# Recognition of an E3 ubiquitin-protein ligase by a helical minibinder

The target is an E3 ubiquitin-protein ligase, or possibly one domain of it, from the fish group Clupeocephala. Its site combines the face of a helix with neighbouring strands and loops, and a 71-residue minibinder meets it with two helices and their connecting loop. Every structure and binding effect described here is computed rather than measured.

Target sequence: MGSEQSKEKMYCTRYLNGNGPPSLADQAENGTSGHQINSKIVNGNQPDDGQMSITHLTRNVEGYPDCDTIQINFEFDDGIQTDKHPNPGQKYYGLKTVAFVPLNHQGTKVYRLLEIAFNHKLLFTVATTSTGEERVTFADIPLKTKESGGHDSFSYPDPNYLKTVKKILKSKGIE

Starting binder: QSKEEIIAELERERKRIEQEFWQLIRRNAEADAGEDDEEEDERIDRELRKELREIRKRLDEIEELLKELSQ

In silico complex, binder last:
Amino acid sequence: MGSEQSKEKMYCTRYLNGNGPPSLADQAENGTSGHQINSKIVNGNQPDDGQMSITHLTRNVEGYPDCDTIQINFEFDDGIQTDKHPNPGQKYYGLKTVAFVPLNHQGTKVYRLLEIAFNHKLLFTVATTSTGEERVTFADIPLKTKESGGHDSFSYPDPNYLKTVKKILKSKGIE
Amino acid sequence: QSKEEIIAELERERKRIEQEFWQLIRRNAEADAGEDDEEEDERIDRELRKELREIRKRLDEIEELLKELSQ
Repeated sequence: MGSEQSKEKMYCTRYLNGNGPPSLADQAENGTSGHQINSKIVNGNQPDDGQMSITHLTRNVEGYPDCDTIQINFEFDDGIQTDKHPNPGQKYYGLKTVAFVPLNHQGTKVYRLLEIAFNHKLLFTVATTSTGEERVTFADIPLKTKESGGHDSFSYPDPNYLKTVKKILKSKGIE
Repeated sequence: QSKEEIIAELERERKRIEQEFWQLIRRNAEADAGEDDEEEDERIDRELRKELREIRKRLDEIEELLKELSQ
């Protein structure tokens, strides 16, 4: 827990947590929370107890030098598989991970669409890893988990990622 | 005005500014740029950067005051 993290955390982390929108905005828009589940969208099998929050980073991801970054935080506890998972009744290990989008017009659109996908249980699933572990894993919606480094599907730079993920999300009814 | 009252007032103002940040992000995500309108998208980005800088400045001022009051 370095002091450099404390400098970045002051920018809205507490009030942008996916567990609860800002309290005044929620009260003024009572129906907003009520429709975050869209009936046109077929829900996935992501565990229900997952947590999503965001952190504002005052640094860029590679490929977007003119803007800050939204870090999206995901947390899942260990749990027990249900009928919608491969091995009902078996334990699975949780996951703590992050994803990044640039803090610009297209990045903020992608962030909102990812939030909708998370609420519809579509970003993660439970699967058996190559090492035999039953655990929370990424589903079929691509996330960028590395700010730089180049050439795999998890890293920036990727000039087509924002457009591509929007198309994938649209194909699932998220727009 | 007591030191504790001043701190509470600053913390309330910080929360209001953080709510403005959230509202700015929502409005930006909902802004309608025409398809293939890169000029409008860039204009929206310039406006976003300006507003984020103003929010950053106001938050930094509050954090500086809170730091001074904790000494």

Initially, binder N28, A31, D41 and D45 form hydrogen bonds around target H105. Binder I25 and L52 rest against target L103, and binder A29 lies on target T108 and R112. Each mutant is made from, and compared with, the best design so far, called the reference.

## The first helix and adjoining loop

The mutant Q19F, N28H, A29L is predicted to be damaging. Binder H28 loses the asparagine's hydrogen bonds to target H105 and T108, while L29 trades target R112 for Y111 as the binder shifts. Position 19 makes no lasting contact either way. Crowding against the target helix is a plausible cause.

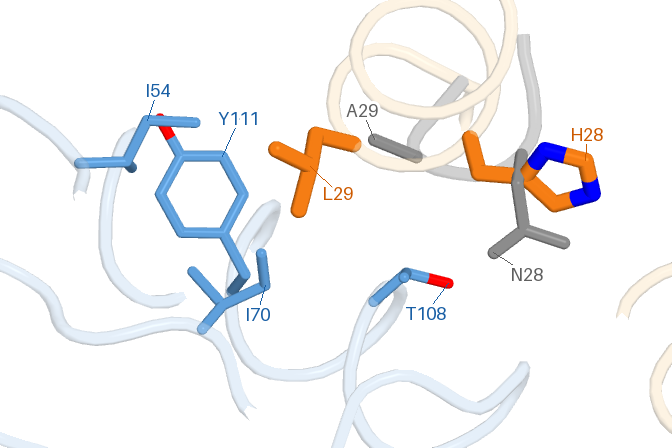
Binder substitutions A29L and N28H near target T108 and Y111, with old side chains gray, new ones orange and target residues blue. In every panel, a dashed line is a polar contact in that particular model; a bond that most other predictions lack is treated as absent in the text.

W22Y, A29Q and A31W together are also predicted to be damaging. Binder residue 22 moves from target P22 to I54, Q29 loses the contact with target T108, and W31 gives up the backbone hydrogen bond to target H105. Again, a larger residue 29 accompanies a displaced binder.

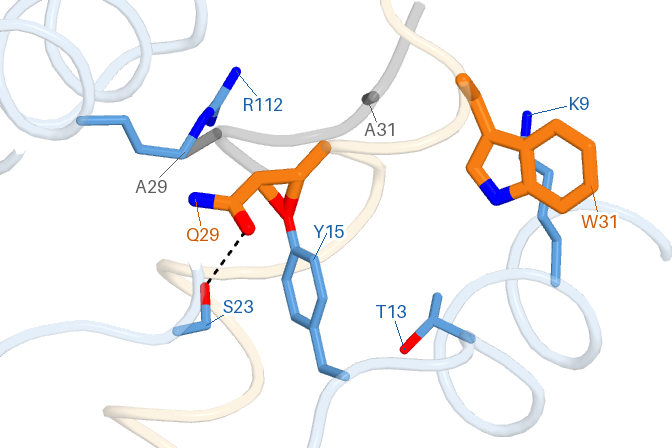
Binder A29Q and A31W, shown with target Y15, S23 and R112.

The combination E18R, L52F, L59V is predicted to be tolerated, leaving the reference unchanged. Binder R18 gains a contact with target L16, F52 keeps leucine's hydrophobic contact with target L103, and position 59 remains unengaged.

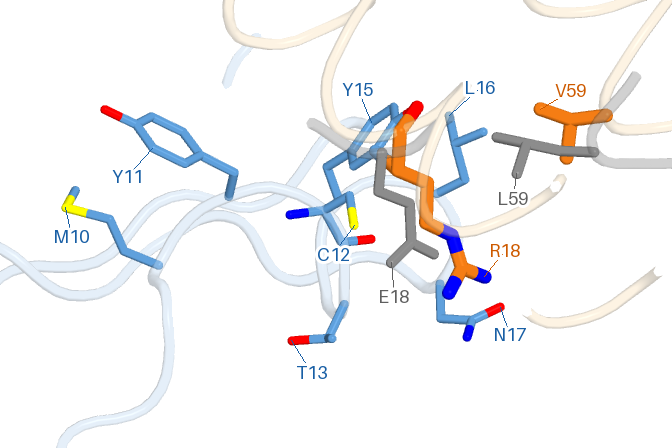
Binder E18R and L59V beside the target segment from M10 to N17.

F21I, E30Q and A33V are likewise predicted to be tolerated. Binder I21 still meets target H56, and V33 leans more firmly on target H105. Q30 replaces a salt bridge to target R112 with simple packing, suggesting that this charge pair is dispensable.

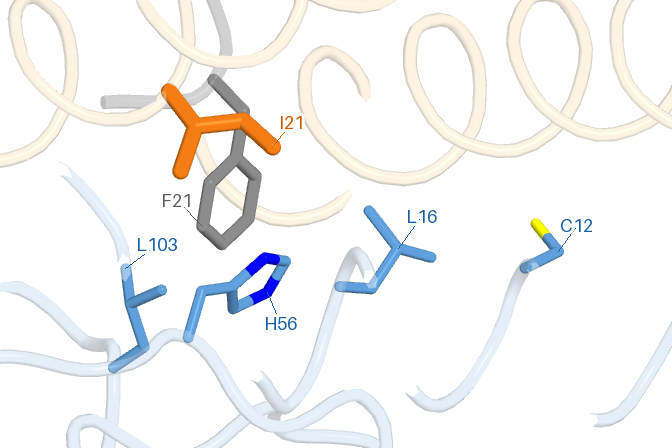
Binder F21I near target H56 and L103.

Pairing Q19E with N28D is predicted to be neutral. Binder D28 still hydrogen-bonds to target H105 and T108, although binder A31 and D41 lose their bonds to that histidine. Position 19 stays out of contact.

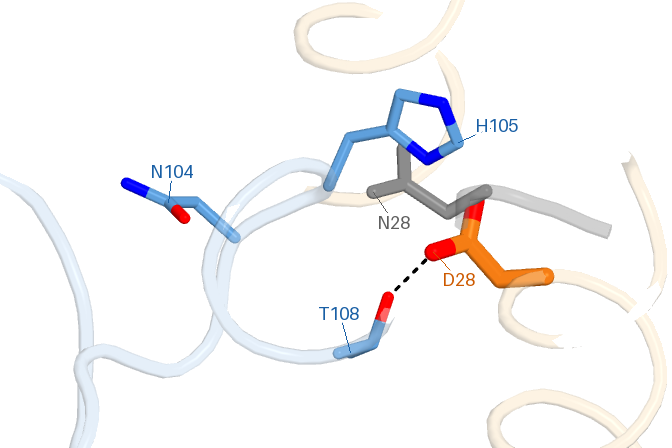
Binder N28D beside target N104, H105 and T108.

## The hydrophobic face and its margins

F21L with I25T is predicted to be tolerated. Binder L21 retains target H56, while T25 keeps target T108 but no longer reaches L103. This face appears to accept somewhat smaller side chains.

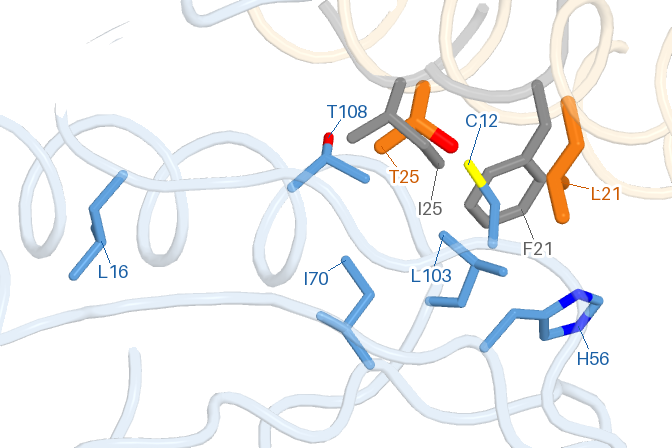
Binder F21L and I25T with target H56, I70, L103 and T108.

For K15D with E63Y, the predicted effect is neutral. Binder position 15 remains free, whereas Y63 finds target Y11 and binder D60 gains a salt bridge to target K9. These added peripheral contacts bring no evident net benefit.

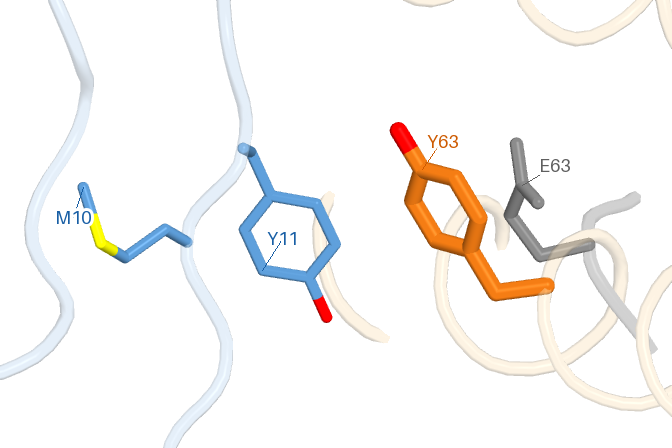
Binder E63Y next to target M10 and Y11.

The mutant E18A, A29L, A31Q is predicted to be damaging. Binder L29 again exchanges target R112 for Y111, and binder I25 lifts off target T108. Q31 only grazes target H105, losing the backbone hydrogen bond, and position 18 has no steady partner before or after. The repeated pattern casts suspicion on bulk at position 29.

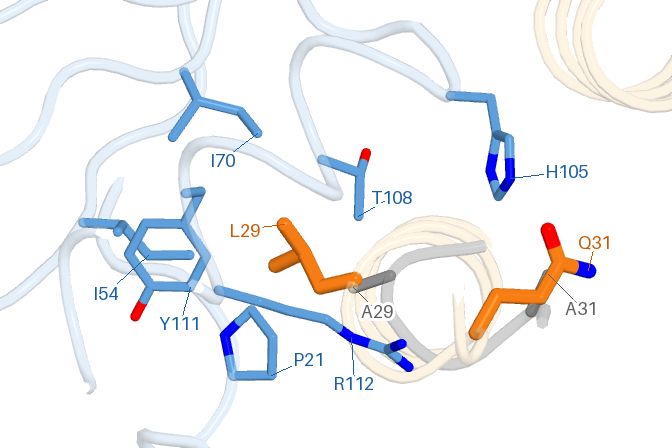
Binder A29L and A31Q with target H105, T108, Y111 and R112.

W22L alone is predicted to be advantageous and becomes the reference. The tryptophan lay against target P22, whereas the leucine sits on the strand residue I54. In the shifted pose, binder F21, I25 and N28 gain packing against target L103, I70 and T108, respectively. The smaller aliphatic side chain probably lets the first helix settle more closely onto this largely nonpolar surface.

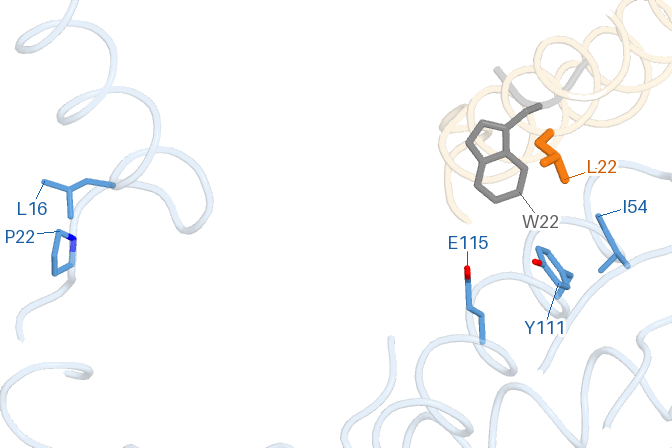
Binder W22L among target P22, I54 and Y111.

## Around target H105 and T108

On the W22L background, N28D with L52H is predicted to be severely damaging. Binder D28 now scarcely reaches target H105 and T108, and binder A29 and A31 lose their backbone hydrogen bonds to the target helix. H52 still contacts target L103. Since N28D was tolerated earlier, the polar histidine against a leucine, or the altered pose of the reference, may account for the difference.

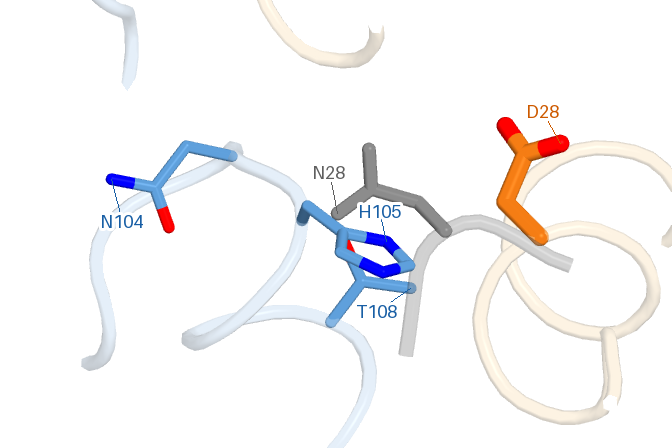
Binder N28D with target N104, H105 and T108.

Combining F21L, A29V and A33H is also predicted to be strongly damaging. Binder L21 keeps target H56 but lacks the aromatic ring's reach to I54 and L103, and H33 finds no stable partner. V29 still touches target T108 and R112, yet the backbone hydrogen bonds of binder residues 28, 29 and 31 all disappear. Even valine may be too bulky for this close approach.

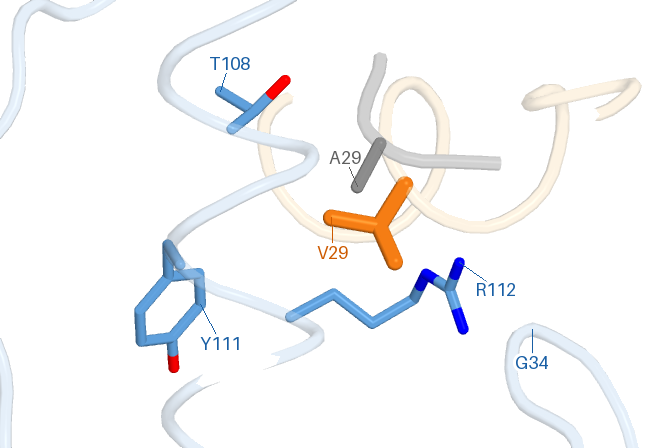
Binder A29V near target T108, Y111 and R112.

E18Y with N28T is predicted to be advantageous, and both substitutions are carried forward. Where glutamate had no steady partner, binder Y18 hydrogen-bonds to the backbone of target I54. T28 gives up the hydrogen bond to target T108 but preserves packing there, along with its packing and backbone bond to target H105. The new link to the strand may explain the gain, although neither change is tested alone.

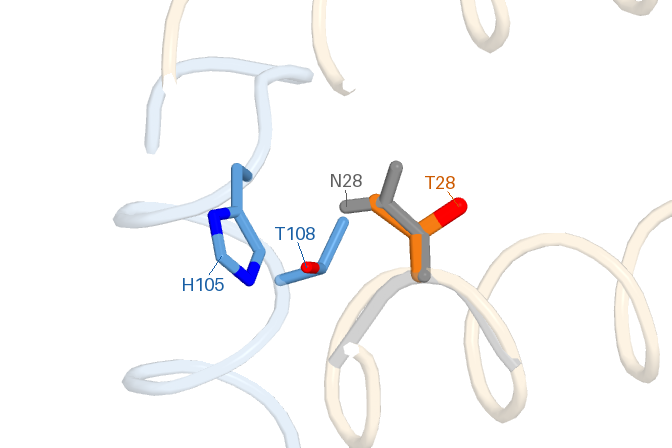
Binder N28T against target H105 and T108.

The mutant A31I, D45N, L52A is predicted to be advantageous and becomes the reference. In the binder loop, I31 retains the backbone bond to target H105, adds one to K109, and lays its branched side chain against the histidine. On the second helix, N45 reproduces the aspartate's contacts with target N104 and H105, while A52 largely withdraws from target L103. A better-seated loop is a reasonable explanation, but the credit cannot be divided.

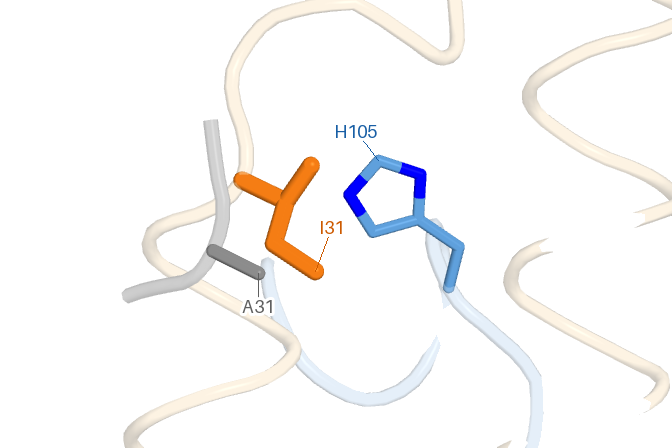
Binder A31I beside target H105.

## The periphery

S2T is predicted to be neutral and is not retained. Near the binder's amino terminus, neither side chain engages the target.

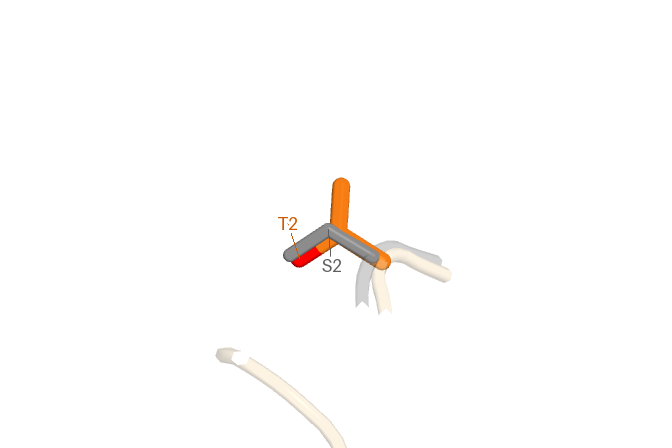
Binder S2T, with no target residue close enough to be drawn.

Q19Y is predicted to be tolerated, so the reference stands. Previously unengaged, binder position 19 now reaches target P22 and N30, but binder I31 and D41 stop packing against target H105. The gains and losses may cancel.

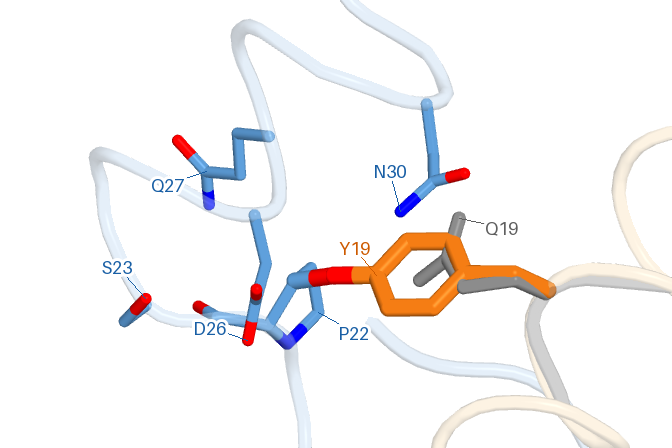
Binder Q19Y near target P22, D26 and N30.

## The interface as a whole

The best design carries E18Y, W22L, N28T, A31I, D45N and L52A. It is predicted to be far better than the starting binder, and its interface is modelled with confidence.

Final binder: QSKEEIIAELERERKRIYQEFLQLIRRTAEIDAGEDDEEEDERINRELRKEAREIRKRLDEIEELLKELSQ

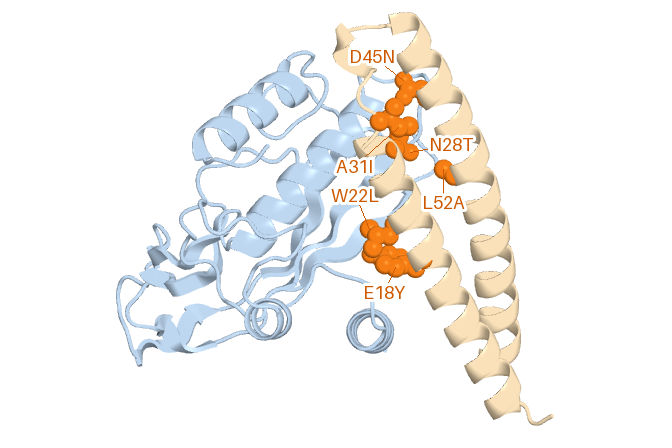
The final complex, with the target pale blue, the binder pale orange and side chains that differ from the start as orange spheres.

The predictions favor a binder whose backbone lies close to the target helix, with residues 28, 29 and 31 hydrogen-bonding to target H105, T108 and K109. The preferred set is a compact threonine at 28, alanine at 29 and isoleucine at 31. Polar binder residues 41 and 45 add bonds to target H105, with either aspartate or asparagine serving at 45.

Toward the strands, the predictions favor tyrosine at binder position 18, reaching the backbone of target I54, and a hydrophobic face of F21, L22 and I25 covering target I54, H56, I70, L103 and Y111. Leucine in place of tryptophan at 22 is the only gain traced to a single substitution.

The main thing to avoid is enlarging binder residue 29: every mutant that does so is predicted to be damaging, though each carries other changes. Aspartate at 28 combined with histidine at 52 is also disfavored, and extra peripheral contacts from positions 19 and 63 offer no predicted advantage.